# Shaping a minibinder against a bacterial protein domain

The starting design is a 79-residue minibinder that lays its first strand alongside a strand of its target, a bacterial large polyvalent protein associated domain-containing protein, possibly one domain of it.

Target: MTDQILSGIVCSVQLDDETKENSLVADFREGWSTVYIVKECENYYEFVNDQFPTCETQLNVTGDGPTPQKHATEDLQLMAEIMIHFMQTGMVYPDCTWEHTIH

Starting design: MPRRRYRWRGRMRLRIEQVDGDTITRIEIVLDGDEATADVEVEDPRGRRRRRRVRNVNPEDVARLLDRGSVISVSELLQ

Co-folded model of the target and the binder:
Amino acid sequence: MTDQILSGIVCSVQLDDETKENSLVADFREGWSTVYIVKECENYYEFVNDQFPTCETQLNVTGDGPTPQKHATEDLQLMAEIMIHFMQTGMVYPDCTWEHTIH
Amino acid sequence: MPRRRYRWRGRMRLRIEQVDGDTITRIEIVLDGDEATADVEVEDPRGRRRRRRVRNVNPEDVARLLDRGSVISVSELLQ
């Protein structure tokens, strides 16, 4: 066996398309992740965890401030699906819950 | 996902930060169709930084990094 165990733990990912109007920002810390997507500059889609949809327990996921548990998940395969979908389509992944706001 | 070719929406910029103990690796990848170029910076525990630009990065390896979480090492990107 020499399946190489990768040395790093990914802490953050940012995806920008060429227009700069659409982006995805994901953070990973201590087994938790959160993600938001910006569409057309002003439309923000923040991930919502269907298992804790109202949970306000504060986690340190981003390193920049607290994240309510309702916006975080331990399901890293779902996070990969969200990121890959955005890379392929530029769209918000439809098979999970988002809070949409306009800024 | 052996049957899947990842197709990107135009030109994409990807910024990744990885931590391994006290070593920080920052990777910026520009994906443009089936081509990818990476800028890799490694900061050691003493704060010393080494930078390398890698051309001809395999876009499939970039996709595997995202699809598998943190399973692709910087050394695989630097080949």

Backbone hydrogen bonds run from binder Arg11, Arg13, Arg15, Glu17 and Val19 to the target stretch between Ile9 and Glu18. Binder Tyr6, Trp8, Met12 and Leu66 rest against a target helix bearing Ile84 and Met87. All structures and outcomes here are computed, and none comes from an experiment.

Each step is compared with the parent sequence, the best design so far. Residues belong to the binder unless marked as the target's.

## Step 1

Problem: What do Leu14Trp, Ile16Leu and Glu17Leu do in the first strand?

Solution: Together they are predicted to be strongly deleterious. Leu14 and Ile16 normally meet target Leu15 and Val10, while Glu17 pairs with target Cys11 and Ser12. The variant has no reliable placement, so no single cause can be identified.

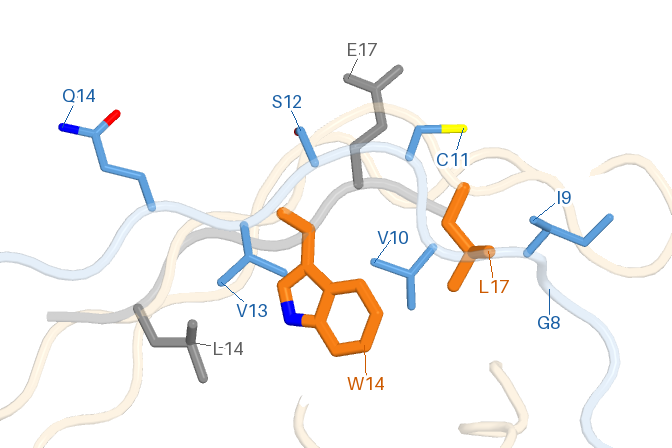
Glu17Leu and Leu14Trp are overlaid on the earlier pose near target Gly8 to Gln14, with old side chains gray, new ones orange and target residues blue. These views use one predicted model apiece and draw its polar contacts as dashes; only those that persist from model to model count as bonds in the text.

## Step 2

Problem: How does the loop mutation Ser73Thr fare?

Solution: It is predicted to be neutral, and the parent stays. Serine only grazes target Gln4 and Leu6, and threonine makes no lasting contact, so little seems at stake.

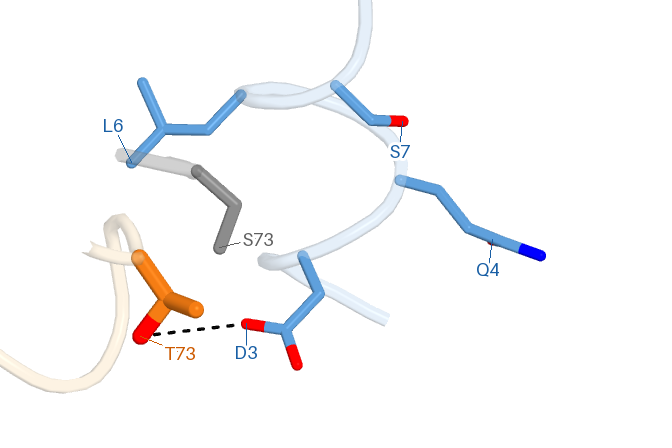
Ser73Thr is shown with target Asp3, Gln4, Leu6 and Ser7.

## Step 3

Problem: What follows from Arg4Ile, in the opening loop?

Solution: The mutation is predicted to be harmless, without displacing the parent. Arginine brushes target Ile84 and Gln88, and isoleucine only Gln88. A greasy side chain probably has little to bury here.

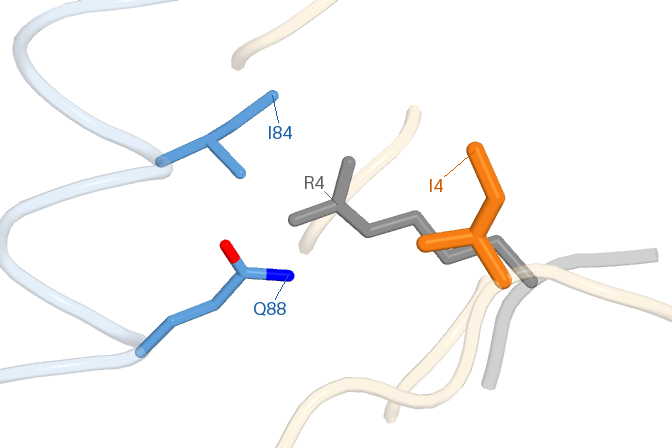
Arg4Ile is shown with target Ile84 and Gln88.

## Step 4

Problem: How do Arg9Tyr, Ile16Leu and Asp20Glu perform together?

Solution: The set is predicted to be neutral and is not kept. Unlike the loosely placed arginine, Tyr9 settles against target Asp17 and Gln88 to Gly90, and forms a backbone hydrogen bond with target Met87. Position 16 trades target Val10 for Val13, Glu20 merely skims the surface, and Met12 loses target Leu15. Gains and losses may cancel.

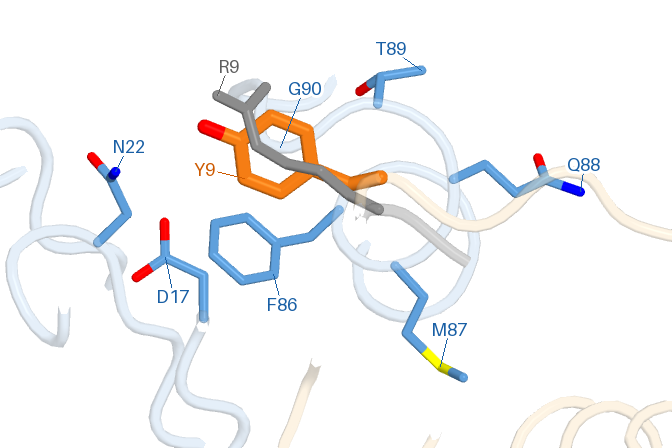
Arg9Tyr is shown with target Asp17 and Phe86 to Gly90.

## Step 5

Problem: What about Leu14Phe, Glu17Phe and Val19Ile along the first strand?

Solution: These are expected to hurt. The backbone pairing survives, Phe14 adds target Met87 to Leu15, and Phe17 leans on target Cys11, which Ile19 touches as valine did. Only the loss of Met12's contact with target Leu15 hints at a cost, so the explanation is incomplete.

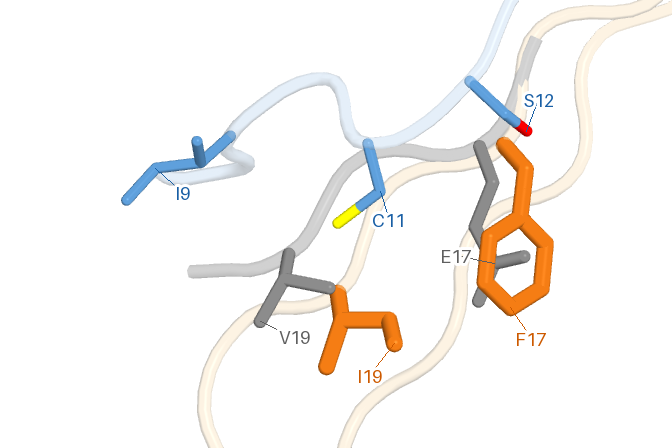
Glu17Phe and Val19Ile are shown with target Ile9, Cys11 and Ser12.

## Step 6

Problem: What does Leu14Lys do on its own?

Solution: It is predicted to be very harmful. Leucine lies against target Leu15, whereas the lysine variant finds no dependable pose. Burying a charge beside that nonpolar side chain is a plausible penalty.

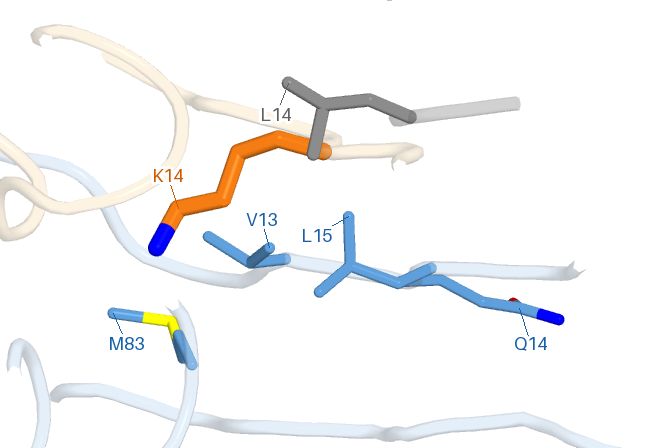
Leu14Lys is overlaid on the earlier pose near target Val13, Gln14, Leu15 and Met83.

## Step 7

Problem: How does Met12Arg, at the start of the first strand, fare?

Solution: This mutation is expected to help, and it enters the parent sequence. Methionine lies across target Leu15 to Asp17, Phe86 and Met87. Arginine instead hydrogen-bonds to the backbone of target Met87, while Trp8 leaves that residue for target Leu15 to Asp17. Although Leu66 loses target Val13, the benefit may come from adding a polar anchor while tryptophan covers the vacated surface.

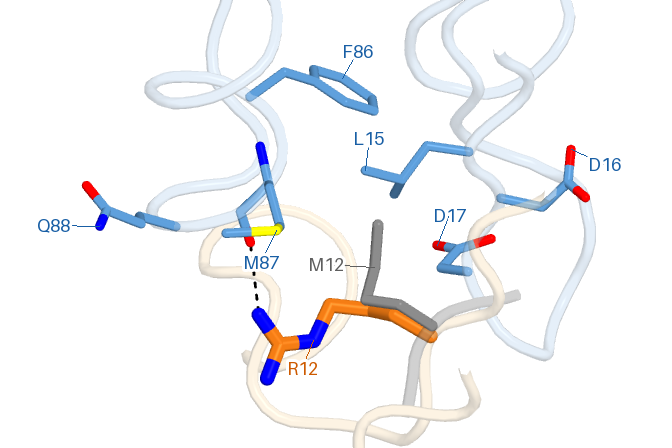
Met12Arg is shown with target Leu15 to Asp17 and Phe86 to Gln88.

## Step 8

Problem: What comes of Arg3Pro, Trp8Phe and Val19Glu?

Solution: The combination is predicted to be deleterious. Position 3 stays clear of the target, and Glu19 keeps valine's contacts with target Ile9 and Cys11. Phe8 trades tryptophan's broad patch for target Met87, the binder moves, and Ile16 loses target Val13. Either the smaller ring or the new charge could contribute.

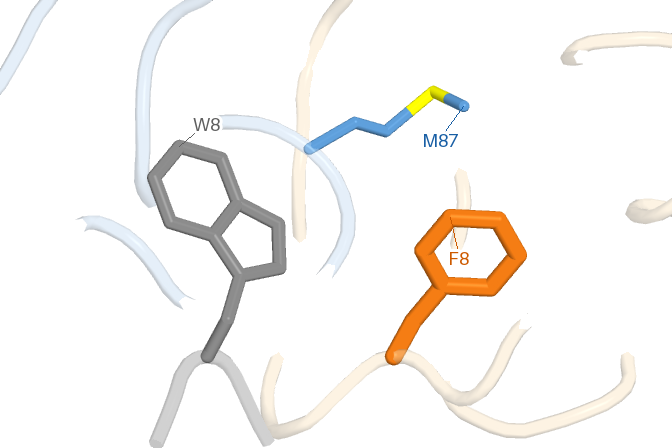
Trp8Phe is shown beside target Met87, with the old binder overlaid on the new pose.

## Step 9

Problem: How do Trp8Gly, Arg12Phe and, in the fourth strand, Arg50Val fare?

Solution: They are expected to hurt badly. Glycine has no side chain to cover tryptophan's patch. Phe12 reaches target Asp16, Asp17 and Phe86, but its ring cannot supply arginine's hydrogen bond. Position 50 remains uninvolved. As the binder repositions, Ile16 loses target Val10 and Val19 unpairs from target Ile9, suggesting that changes at one end affect the whole strand.

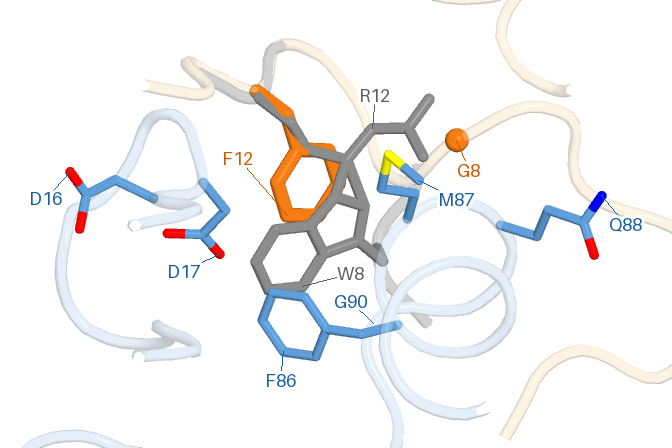
Trp8Gly and Arg12Phe are shown near target Asp16, Asp17, Phe86 and Met87, with the old binder overlaid on the new pose.

## Step 10

Problem: What is the effect of Arg12Lys, Gln18Asn and Ile72Val?

Solution: These shorter side chains are predicted to be harmful as a group. Lys12 keeps the charge but loses the hydrogen bond to target Met87. Val72 gives up isoleucine's contact with target Val10, and Asp67 leaves target Ile84. New hydrogen bonds, from Asn18 to the backbone of target Ile9 and from Asp20 to target Ser7, apparently fail to compensate.

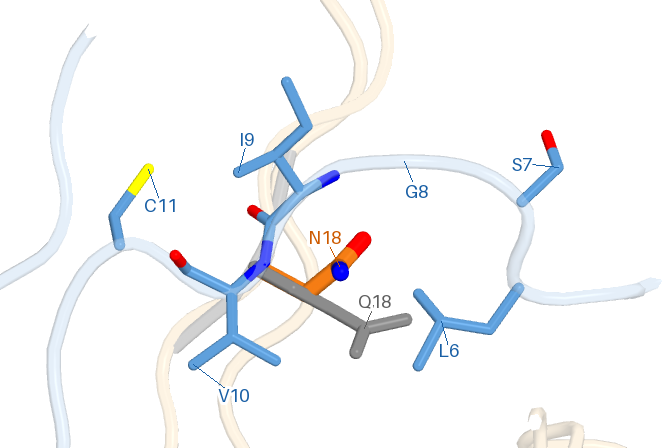
Gln18Asn is shown with target Leu6 to Cys11.

## Step 11

Problem: What happens with the loop mutations Trp8Phe, Arg9Ala and Val71Pro?

Solution: They are predicted to be highly beneficial, and all join the parent sequence. Phe8 exchanges tryptophan's wider patch for target Phe86 and Met87, while Ala9, like arginine, contributes little contact. Pro71 nestles against target Val10 and Phe28, where valine only skimmed the strand.

The binder resettles: Leu66 and Asp67 leave target Ile84, Gln18 and Ile27 reach target Leu6, and Gln18 hydrogen-bonds to the backbone of target Gly8. Proline's rigid ring may favor this arrangement, but no mutation is isolated, and Trp8Phe also appears in the unfavorable step 8.

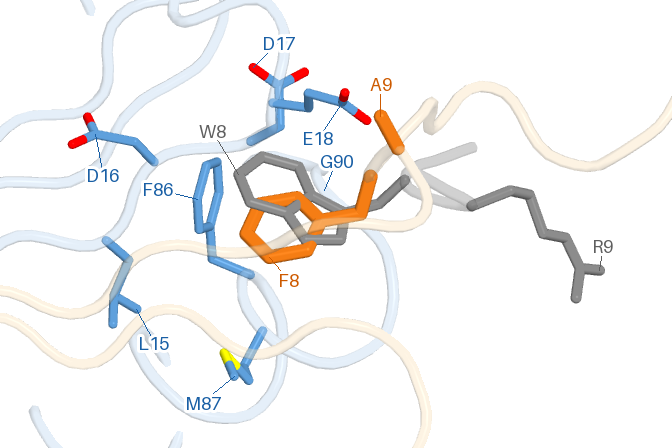
Trp8Phe and Arg9Ala are shown with target Leu15 to Glu18, Phe86 and Met87.

## Step 12

Problem: What does Asp67Lys do in the first helix?

Solution: The charge reversal is expected to hurt severely. Aspartate has no stable partner on the target, whereas lysine reaches target Ile84. The binder slides, parting Ile16 from target Val10, Glu17 from target Cys11 and Gln18 from target Leu6. The new contact seems to come at the strand's expense.

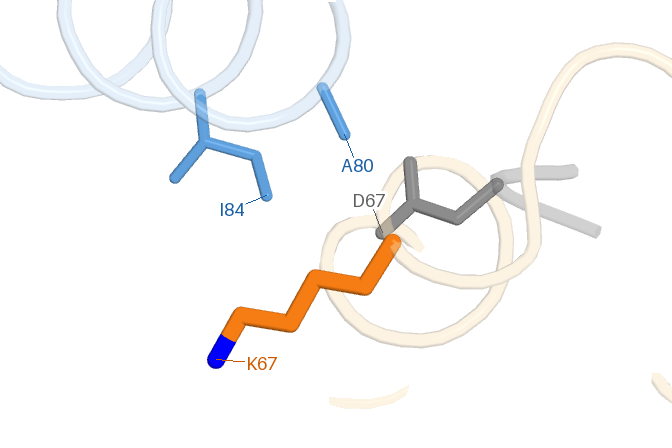
Asp67Lys is shown near target Ala80 and Ile84, with the old binder overlaid on the new pose.

## Step 13

Problem: How does Asp67Lys fare alongside Arg3Pro and Glu17Phe?

Solution: This set is predicted to be strongly deleterious. Pro3 stays off the interface, Lys67 again meets target Ile84, and position 17 turns its side-chain contact from target Ser12 to Cys11. In the altered pose Gln18 loses target Leu6 and Gly8, a likely cost.

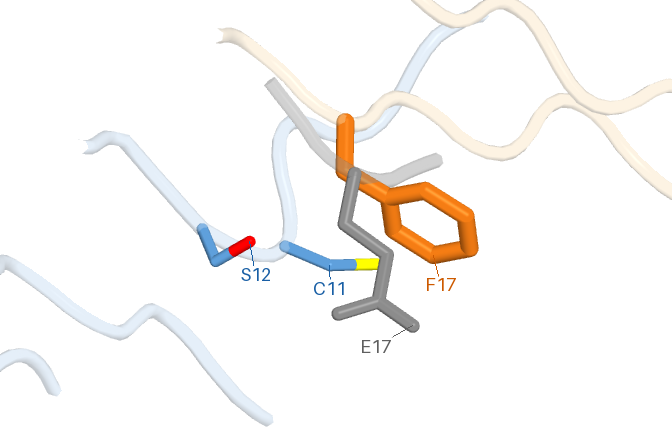
Glu17Phe is shown with target Cys11 and Ser12.

## Step 14

Problem: And Glu17Phe alone?

Solution: By itself it is predicted to be very harmful. The backbone bonds persist, but the ring favors target Cys11 over Ser12. Leu66 gains the target helix, while Gln18 and Ile27 lose target Leu6 and the hydrogen bond to target Gly8 disappears. A hydrophobic residue here may pull the binder out of position, consistent with steps 1, 5 and 13.

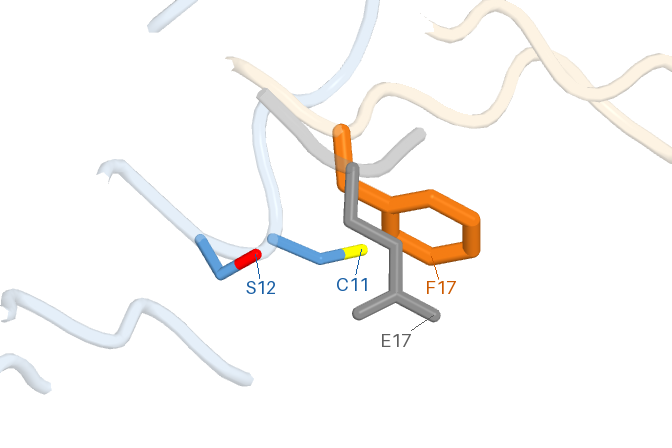
The lone Glu17Phe mutation is shown beside target Cys11 and Ser12.

## Step 15

Problem: What does Asp20Val do at the end of the first strand?

Solution: It is expected to hurt greatly. Both residues only brush target Ser7 and Gly8, yet Ile16 loses target Val13, and Gln18 loses target Leu6 and its hydrogen bond to target Gly8. The effect appears indirect, perhaps through local backbone shape. Glutamate was tolerated in step 4, so polarity may matter.

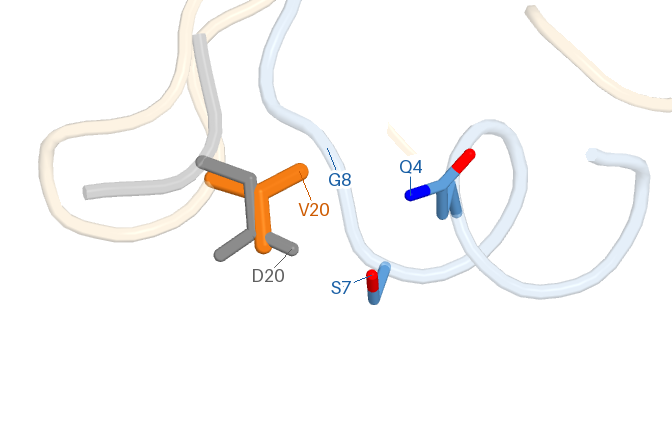
Asp20Val is shown with target Gln4, Ser7 and Gly8.

## Step 16

Problem: How do Arg7Gln, Val19Glu and, in the second strand, Leu31Val perform?

Solution: Together they are predicted to be highly deleterious. Gln7 gains a faint touch on target Gln88, and Val31 loses one on target Met87. Glu19 stays paired with target Ile9 and adds contact with target Cys11. These small differences do not explain so large a drop.

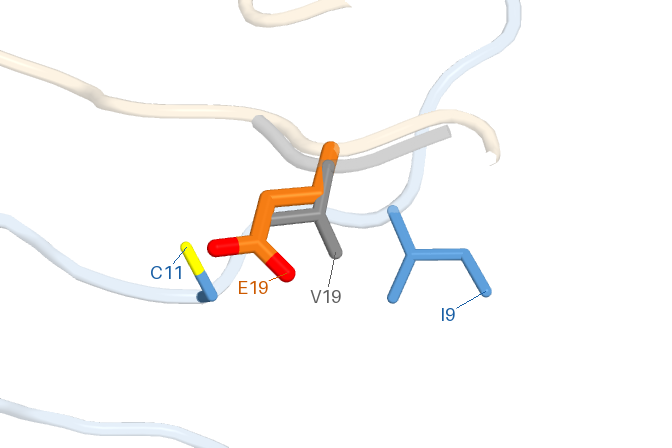
Val19Glu is shown with target Ile9 and Cys11.

## Step 17

Problem: What does Val19Glu do without other mutations?

Solution: It is expected to hurt considerably. Its backbone partner switches from target Ile9 to Val10, and in the displaced binder Ile16, Glu17 and Gln18 lose target Val10, Cys11 and Leu6, respectively. Glutamate favors strands less than valine does, which may also contribute to steps 8 and 16, although the pairing holds there.

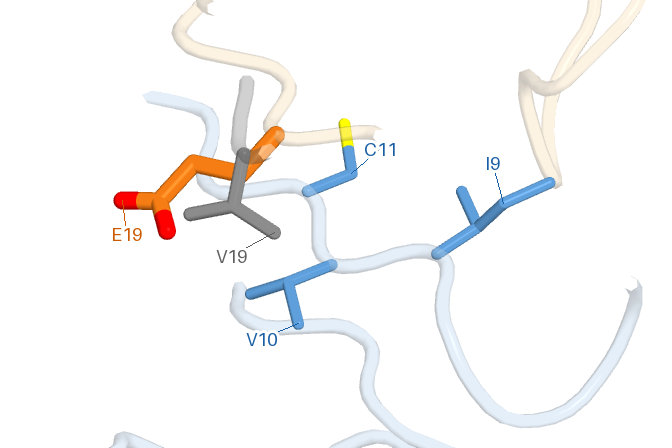
Val19Glu is shown with target Ile9, Val10 and Cys11.

## Step 18

Problem: What results from Ile16Met, Leu66Val and Ile72Tyr?

Solution: The trio is predicted to be severely harmful. In the parent, Ile16 meets target Val10 and Val13, Leu66 meets target Val10, and Ile72 sits against target Phe28, Ala80 and Met83. The variant cannot be placed with certainty. Reshaping this nonpolar cluster probably spoils the fit, though the blame cannot be divided.

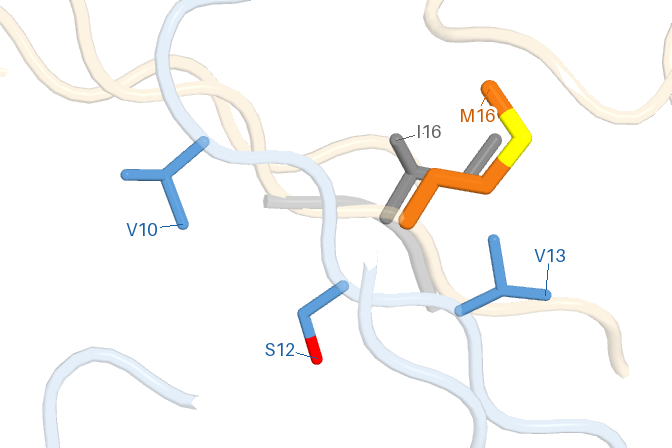
Ile16Met is shown with target Val10, Ser12 and Val13.

## What this target wants

The best design comes from step 11 and carries Trp8Phe, Arg9Ala, Met12Arg and Val71Pro. It is predicted to be far better than the start, with a confidently modelled interface.

Final design: MPRRRYRFAGRRRLRIEQVDGDTITRIEIVLDGDEATADVEVEDPRGRRRRRRVRNVNPEDVARLLDRGSPISVSELLQ

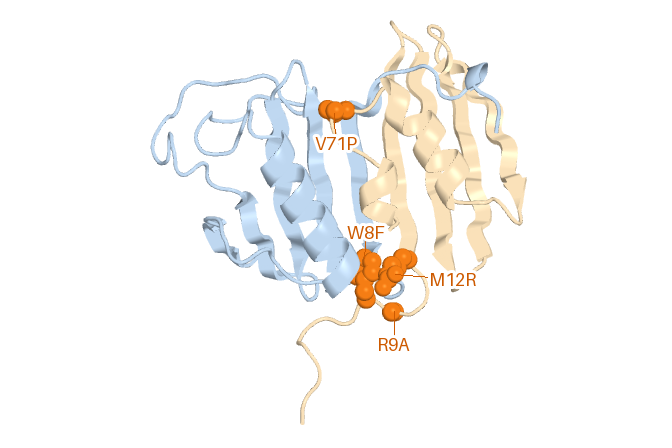
The final complex shows the target in pale blue, the binder in pale orange and the mutated side chains as orange spheres.

The predictions favor an unbroken strand pairing through binder positions 11, 13, 15, 17 and 19. Along it they prefer Leu14 against target Leu15, an aliphatic residue at 16 against target Val10 and Val13, Glu17, Gln18 reaching target Leu6 and Gly8, Val19, and an acidic residue at 20. Arginine is favored at 12, although its hydrogen bond is not an established contact in the final pose.

Around the strand, the modelled interface relies on nonpolar side chains. Phe8 covers target Phe86 and Met87, while Leu66, Pro71 and Ile72 share the surface formed by target Val10, Phe28, Ala80 and Met83. Leu77 meets target Met83 and Ile84, and Ile27, Val40, Val42, Val62 and Leu65 gather around target Ile5 and Leu6. Arg15 and Arg68 add salt bridges to target Asp16 and Asp3. Many of these supporting positions are untested individually.

The predictions disfavor lysine at 14 or 67, phenylalanine at 17, glutamate at 19 and valine at 20. Above all, they argue against gaining a local contact at the cost of the strand's alignment or the hold on target Leu6.